User: The target is a RidA family protein from Micromonospora craniellae.

Target sequence: MGYSRGIRVGNQIFVAGTTAIDANGKACAEDVGAQTDYVIRKIQATLRQLGGELHHVVSTVTHLTDLSYFDDYARMFQKYFGDITPVNTTVQAPLLRPDLLVEITATAVLVQSSDFTSSSTS

Starting minibinder: SLEELLRRLMQAYVDEARQAKSAEEFAEVFLRFMQRFASYRHSPVFEEYARKLYQVAKEKGFDLSKYIVEGDKYGQ

Here is the predicted structure of the unmutated complex.
């Protein structure tokens, strides 16, 4: 197919725009909350295949097809990312099929948090 | 034309991929391709050159499994 879902180079993982298409080629659900949940679980699976986890995500771009979906999308997004707090851009944009309501693109960085031994402590 | 220029720019990535000596070097080239041409990712020309890049990796026998998760037939 000539398309990459995820690419890891060094400590960075790039996950392509992900929608709620299931194994049968259909949207997994009609509501944006359920679609967002499925999208984030697909992103998580891709990260794990490449040695990452959701807490490594530093940036997301979300496309919503209708602004009225924002509250339900955001509620589900916060469930997964509320403590991770990636930078996020959310815009309205059409998607490839009318049954797809949300698309999320993610970038993760696999930092080796050194055990911080700071010489200046607060 | 714009399409002729775009094809020349994308071909440079295929040519660079032919110089890759490992799967990781190939993945680095492929990532730069994806990032440089992100605005064209749904276009037929982008898909054509992405396939050419994958063919280079196949011809060189690279195991991409630690570096790339391939998209499915639905573009996911």
């Amino acid at each position: 197919m000539g398309y990459s879902r995820g690419i890891r180079v060094g400590n960075q993982i790039f996950v392509a725009g992900t929608t709620a298409i299931d194994a049968n080629g259909k949207a997994c659900a009609e509501d944006v909350g359920a679609q967002t949940d499925y999208v984030i679980r697909k992103i998580q699976a891709t990260l794990r295949q490449l040695g990452g986890e959701l807490h490594h995500v530093v940036s997301t771009v979300t496309h919503l097809t209708d602004l009225s979906y924002f509250d339900d999308y955001a509620r589900m997004f916060q469930k997964y990312f509320g403590d991770i707090t990636p930078v996020n851009t959310t815009v309205q944009a059409p998607l490839l099929r009318p049954d797809l309501l949300v698309e999320i693109t993610a970038t993760a960085v696999l930092v080796q948090s050194s055990d911080f031994t700071s010489s200046s402590t607060s | 034309s714009l399409e002729e220029l775009l094809r020349r720019l994308m071909q440079a990535y295929v040519d660079e991929a032919r110089q890759a000596k490992s799967a990781e070097e190939f993945a680095e080239v492929f990532l730069r391709f994806m990032q440089r041409f992100a605005s064209y990712r749904h276009s037929p020309v982008f898909e054509e050159y992405a396939r050419k890049l994958y063919q280079v990796a196949k011809e060189k026998g690279f195991d991409l499994s630690k570096y790339i998760v391939e998209g499915d037939k639905y573009g996911q």

Model: Every structure here is a computed model, and every binding outcome is a prediction rather than a measurement.

User: The first design puts phenylalanine in place of binder Glu28, which rests on target Val9, and lysine in place of Glu47, which grazes target Gly2. Does it attach better?

Model: No, it is predicted to attach about as before. Both new side chains keep the same contacts, suggesting that neither negative charge is essential. The starting design stays.

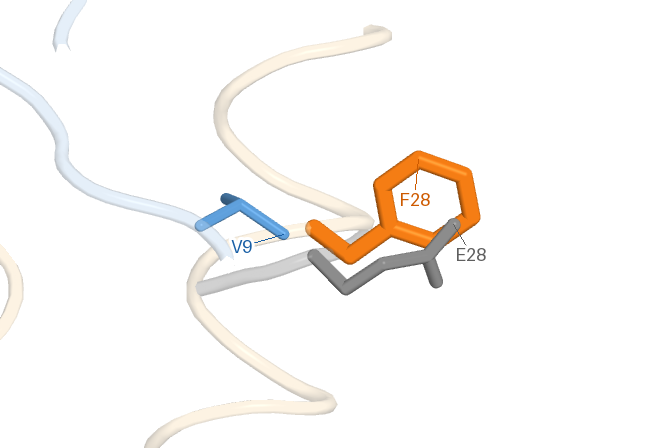
Phenylalanine in place of Glu28 beside target Val9, with the old side chain gray, the new one orange and target residues blue. Throughout, dashed lines are the polar contacts of just the one model drawn; the text follows the consensus of the predictions, so the two can differ.

User: Binder His42 lightly touches target Leu96, as Glu47 does target Gly2. Do phenylalanine in place of His42 and alanine in place of Glu47 give better affinity?

Model: No, predicted affinity is about equal. Phe42 settles against target Leu96 and Ala47 against target Tyr3, but this extra packing brings no evident benefit.

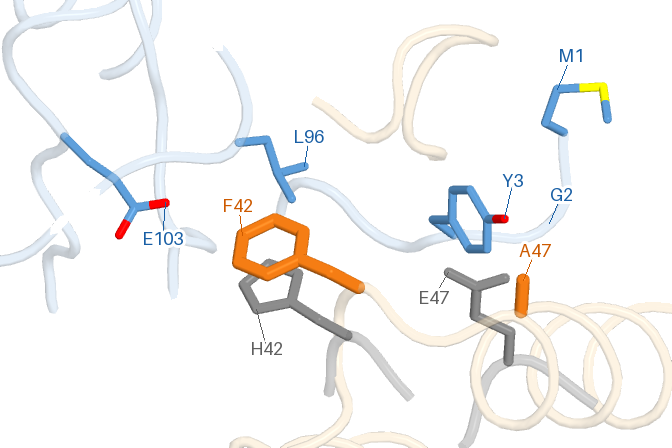
Phenylalanine in place of His42 and alanine in place of Glu47, with target Gly2, Tyr3 and Leu96.

User: Binder Glu70 skims target Tyr3, Ser4 and Arg5. Gain, loss or no change from histidine in its place?

Model: No change is predicted. His70 skims the same residues, so this strand position probably contributes little through its side chain.

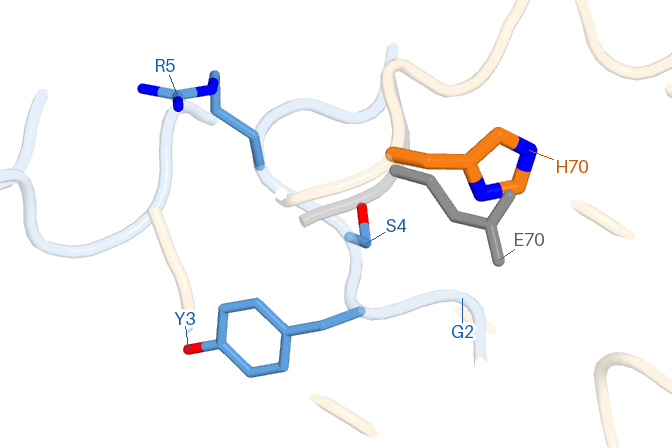
Histidine in place of Glu70, with target Tyr3, Ser4 and Arg5.

User: Next come isoleucine in place of Val69 and proline in place of Asp72. Binder Val69 hydrogen-bonds through its backbone to target Ser4, Arg5 and Gly6, and nestles against Arg5, Thr46, Gln49 and Leu50. Binder Asp72 grazes target Met1. Has binding improved?

Model: No, predicted binding declines, and the binder cannot be placed reliably. Isoleucine adds bulk and proline restricts the loop's backbone; either might disturb the strand pairing.

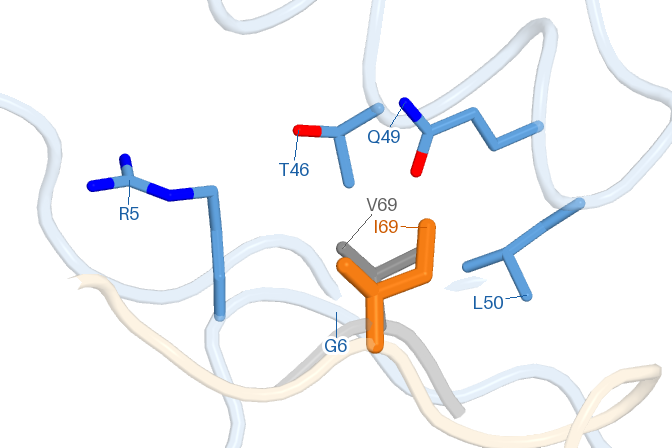
Isoleucine in place of Val69, with target Arg5, Thr46, Gln49 and Leu50.

User: Take tyrosine in place of that same Val69 and tyrosine in place of Ala27, which just reaches target Ile7, Arg8 and Val9. Is binding better or worse?

Model: Far worse in the prediction, with no trustworthy arrangement of the complex. Large rings replacing small side chains may crowd the interface, though their effects cannot be separated.

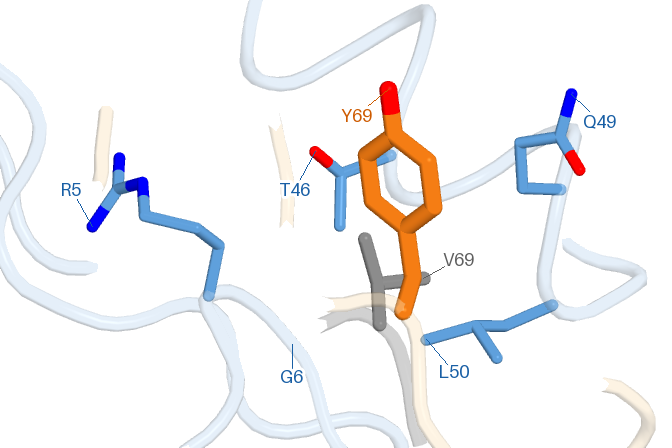
Tyrosine in place of Val69, with target Arg5, Thr46, Gln49 and Leu50.

User: With alanine in place of Glu70, the binder residue skimming target Tyr3, Ser4 and Arg5, does the binder attach better?

Model: No, it is expected to attach about as before. Ala70 keeps those faint contacts. Glutamate, histidine and alanine fare alike, suggesting that charge and size matter little here.

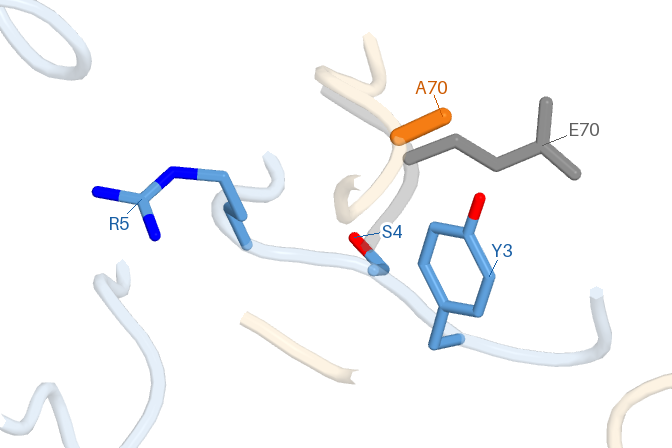
Alanine in place of Glu70, with target Tyr3, Ser4 and Arg5.

User: Binder Tyr54 lies against target Gly2. Binder Gln76 hydrogen-bonds to target Arg5 and Thr19 and leans on Thr19 and Ile21. Do phenylalanine in place of Tyr54 and asparagine in place of Gln76 give better affinity?

Model: No, computed affinity is about equal. Phe54 adds contact with target Tyr3. The shorter Asn76 keeps its backbone bond to target Arg5 and loses Thr19 and Ile21, but bonds to target Lys42. These exchanges may balance out.

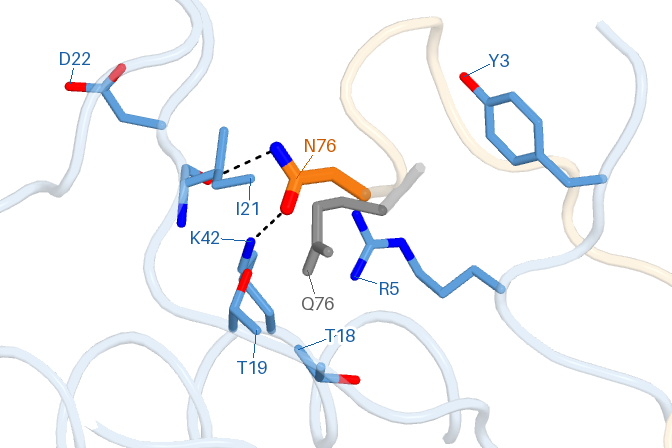
Asparagine in place of Gln76, with target Arg5, Thr19, Ile21 and Lys42.

User: Arg41, in a binder loop, rests on target Tyr3. Gain, loss or no change from histidine in its place?

Model: No predicted change. His41 lies against target Phe14 and Ala16 instead, and binder Met34 also reaches Phe14. Binder Ala50 loses target Gly2, and Val69 loses its bond to target Ser4. Contacts seem to shift without net benefit, and the start remains the best design so far.

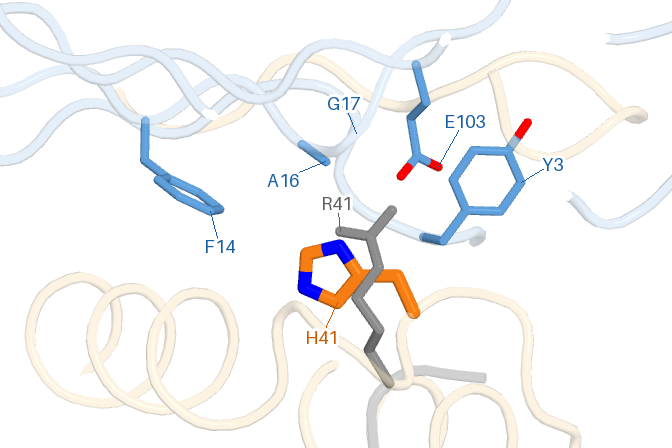
Histidine in place of Arg41, with target Tyr3, Phe14 and Ala16.

User: Leu31, on the binder's second helix, sits against target Ile7, Val9 and Phe14. Has binding improved with methionine in its place?

Model: Yes, predicted binding improves greatly. Met31 spreads across target Ile7, Arg8, Val9 and Gln12, while binder Met34 picks up target Phe14. Methionine's flexible, unbranched chain probably follows this strand surface better than leucine can. Ala50 again loses target Gly2, and Val69 its bond to target Ser4. This becomes the best design so far.

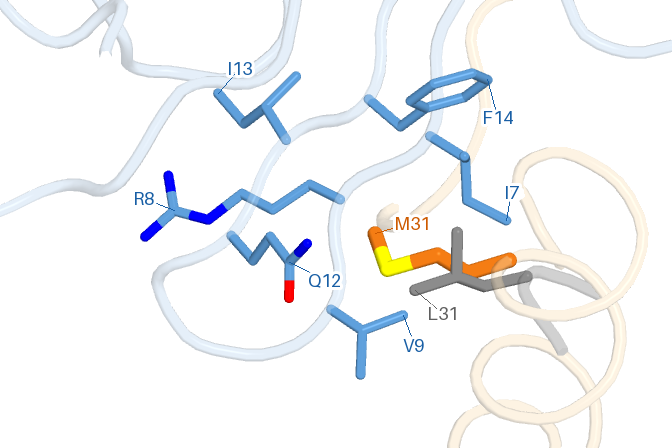
Methionine in place of Leu31, with target Ile7, Arg8, Val9, Gln12 and Phe14.

User: Now add methionine in place of Phe30, which contacts target Ser4 and Ile7, and methionine in place of Ala50, which has no lasting target contact. Better or worse?

Model: Better, by prediction. Met30 keeps only target Ile7, Met50 brushes target Gly2 and Ser4, and binder Met34 gains target Ile7. Flexible nonpolar chains may help the helices settle, though neither mutation can be credited alone. Both carry forward.

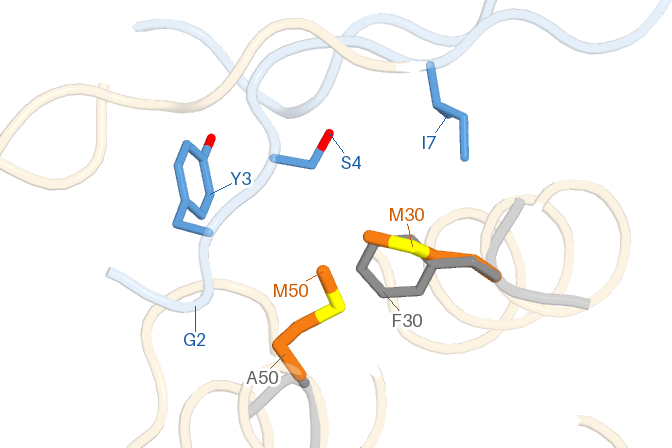
Methionines in place of Phe30 and Ala50, with target Gly2, Tyr3, Ser4 and Ile7.

User: Binder Arg41 now touches and hydrogen-bonds to target Tyr3 and Gly17, while binder Phe46 and Glu47 make no consistent target contact. With leucine in place of Arg41, tyrosine in place of Phe46 and arginine in place of Glu47, does it attach better?

Model: Yes, it is predicted to attach better. Leu41 gives up the hydrogen bonds and lies against target Ala16 and Gly17, while Tyr46 and Arg47 stay off the target. Leucine may cover those small residues without the cost of burying a charge, but the other mutations could act indirectly. All three carry forward.

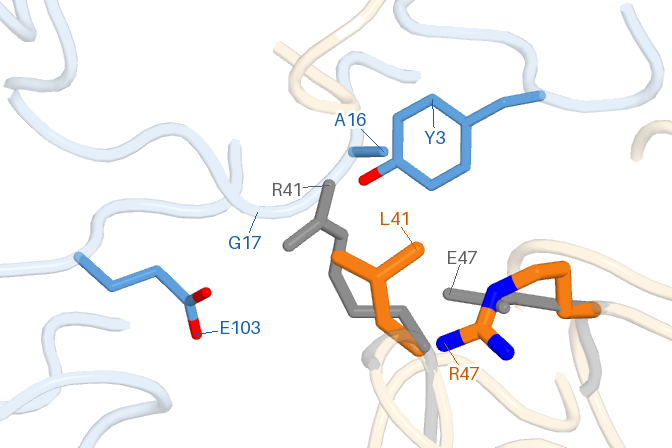
Leucine in place of Arg41 and arginine in place of Glu47, with target Tyr3, Ala16 and Gly17.

User: Binder Met31 covers target Ile7, Arg8, Val9 and Gln12; His42 hydrogen-bonds to target Glu103; and Tyr74 rests on target Ile21, Asn24 and Gly25. Do tryptophan in place of Met31, arginine in place of His42 and phenylalanine in place of Tyr74 give better affinity than the best design so far?

Model: No, predicted affinity is far poorer, and the binder's placement becomes uncertain. A bulky, rigid tryptophan may not fit where methionine does, but replacing the histidine or removing the tyrosine hydroxyl could also matter. None is kept.

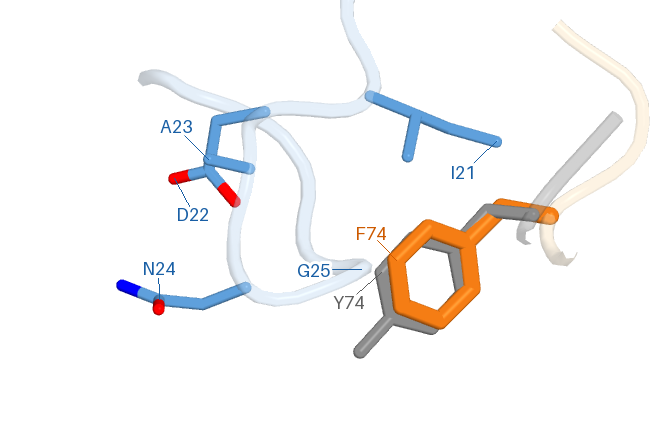
Phenylalanine in place of Tyr74, with target Ile21, Asn24 and Gly25.

User: Binder Glu28 still rests on target Val9. Gain, loss or no change from serine in its place?

Model: No change in modelled binding. The smaller Ser28 hardly reaches Val9, so this contact appears dispensable. Glu28 stays.

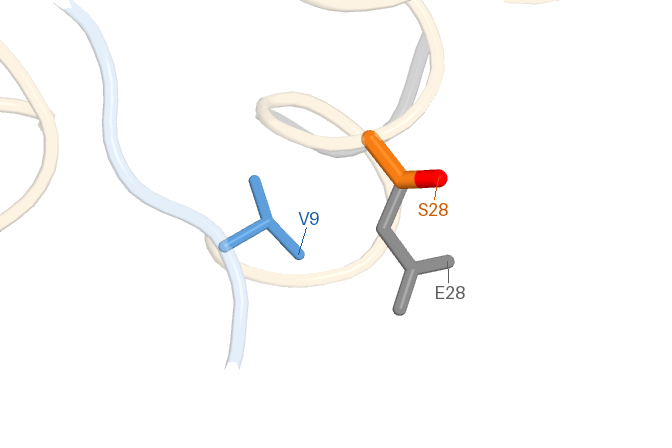
Serine in place of Glu28, with target Val9.

User: Consider leucine in place of that Glu28, and phenylalanine in place of Leu41, which covers target Ala16 and Gly17. Has binding improved over the best design so far?

Model: No, predicted binding declines. Leu28 keeps target Val9, but Phe41 holds only target Ala16. Binder Met31 also loses packing against target Arg8, and Val69 against target Arg5. Since position 28 tolerates other replacements, the ring at 41 is the likelier cause. Neither is kept.

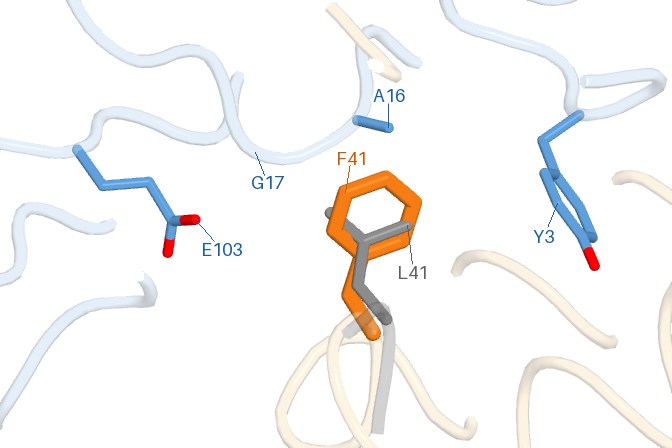
Phenylalanine in place of Leu41, with target Ala16 and Gly17.

User: Binder Met34 contacts target Ser4, Ile7 and Phe14; Gln35 meets target Phe14 too; and Tyr67 pairs backbones with target Arg8. Do tryptophan in place of Met34, phenylalanine in place of Gln35 and lysine in place of Tyr67 leave binding better or worse?

Model: Far worse, as predicted, with no dependable complex to read contacts from. The new rings might crowd target Phe14, or lysine might unsettle the approach to the binder's strand. All three are dropped.

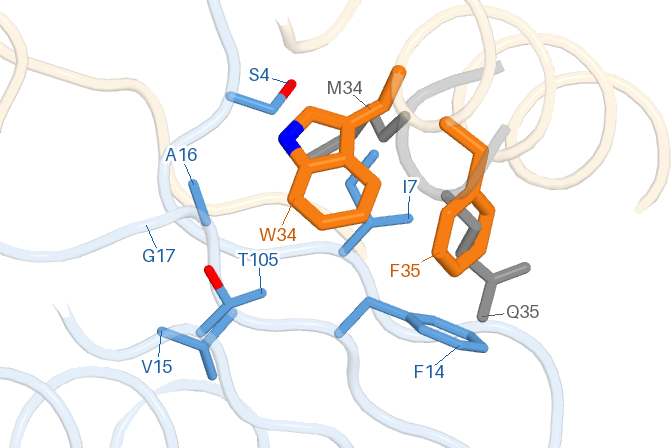
Tryptophan in place of Met34 and phenylalanine in place of Gln35, with target Ser4, Ile7 and Phe14.

User: Binder Met31 spans target Ile7, Arg8, Val9 and Gln12, Leu41 covers target Ala16 and Gly17, and binder Val45 has no persistent target contact. With leucine in place of Met31 and isoleucines in place of Leu41 and Val45, does it attach better?

Model: No, it is predicted to attach less well. Leu31 returns to target Ile7, Val9 and Phe14, Ile41 touches only target Ala16, and Ile45 stays clear. Undoing the methionine probably contributes, and losing target Gly17 may too. The best design so far stands.

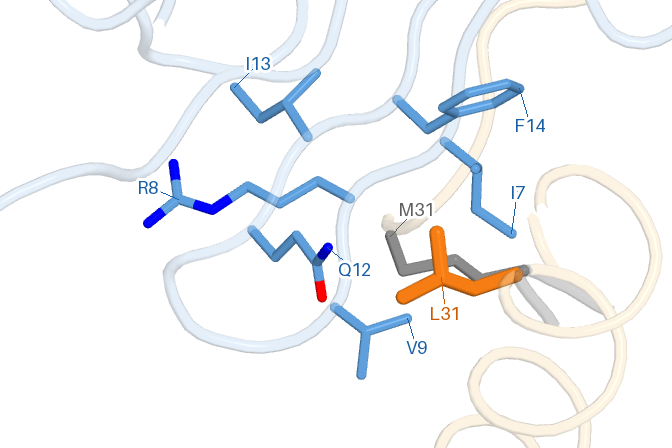
Leucine in place of Met31, with target Ile7, Arg8, Val9, Gln12 and Phe14.

User: Binder Ala27 grazes target Ile7 and Val9, and Tyr54 lies on target Gly2 and Tyr3. Binder Val69 pairs backbones with target Arg5 and Gly6 and contacts Arg5, Thr46, Gln49 and Leu50. Do leucine in place of Ala27, histidine in place of Tyr54 and tyrosine in place of Val69 give better affinity?

Model: No, computed affinity is poorer. Leu27 meets target Ile7, His54 keeps target Gly2 and trades Tyr3 for a hydrogen bond to Ser4, and Tyr69 retains valine's contacts. Binder Met31, His42 and Glu70 gain contact with target Phe14, Leu96 and Tyr3, respectively, but binder Gly71 loses its backbone bond to target Tyr3. Frayed pairing may outweigh the added packing, though no single mutation can be blamed. None is kept.

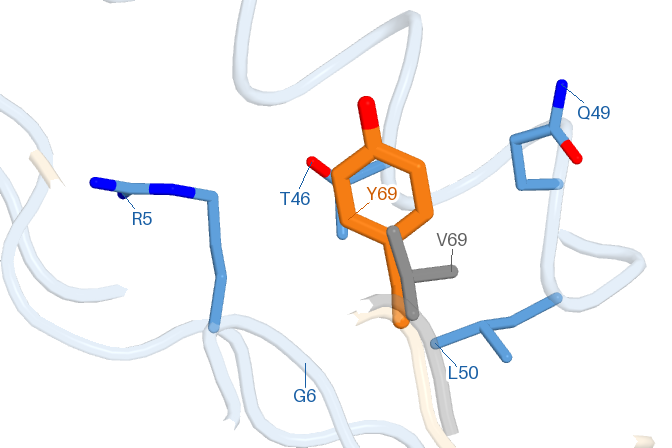
Tyrosine in place of Val69, with target Arg5, Gly6, Thr46, Gln49 and Leu50.

User: Which design is best overall, and what does this target want?

Model: The best carries Met30, Met31, Leu41, Tyr46, Arg47 and Met50. It is predicted to bind far better than the start, with a confidently modelled interface.

Its sequence: SLEELLRRLMQAYVDEARQAKSAEEFAEVMMRFMQRFASYLHSPVYREYMRKLYQVAKEKGFDLSKYIVEGDKYGQ

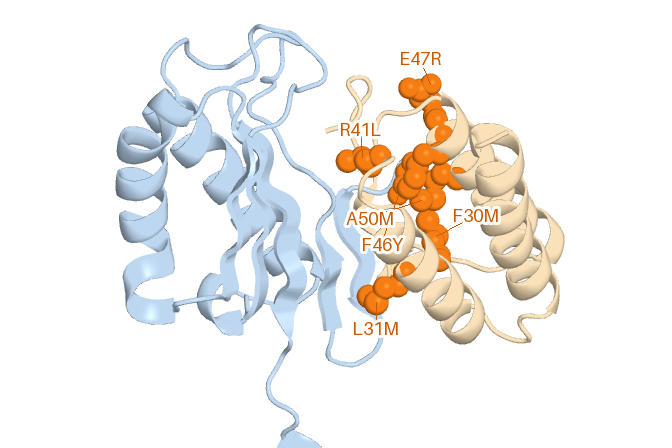
The whole final complex, with the target pale blue, the binder pale orange and side chains that differ from the start as orange spheres.

The predictions favor flexible nonpolar side chains over the target's strand surface around Ile7, Val9 and Phe14. Binder Met31 has the clearest support, as the only mutation that helps when made alone, and Met30 and Met34 pack beside it. Leucine at binder position 41 appears to suit target Ala16 and Gly17, though its benefit, like that of Met30 and Met50, is seen only in combination.

The favored design also preserves backbone pairing from binder Tyr67, Val69 and Gly71 to the target stretch from Tyr3 to Arg8, with the compact valine against target Thr46, Gln49 and Leu50. Around this core, binder Tyr54 covers target Gly2 and Tyr3, Tyr74 rests on the target loop at Ile21, and polar His42 and Gln76 hydrogen-bond to target Glu103 and Thr19, respectively.

Binder positions 28 and 70 tolerate varied side chains without predicted gain. The predictions argue against large aromatics at binder positions 31, 34, 35 and 41 and extra bulk at 27 and 69, although each of these warnings comes from designs with several mutations.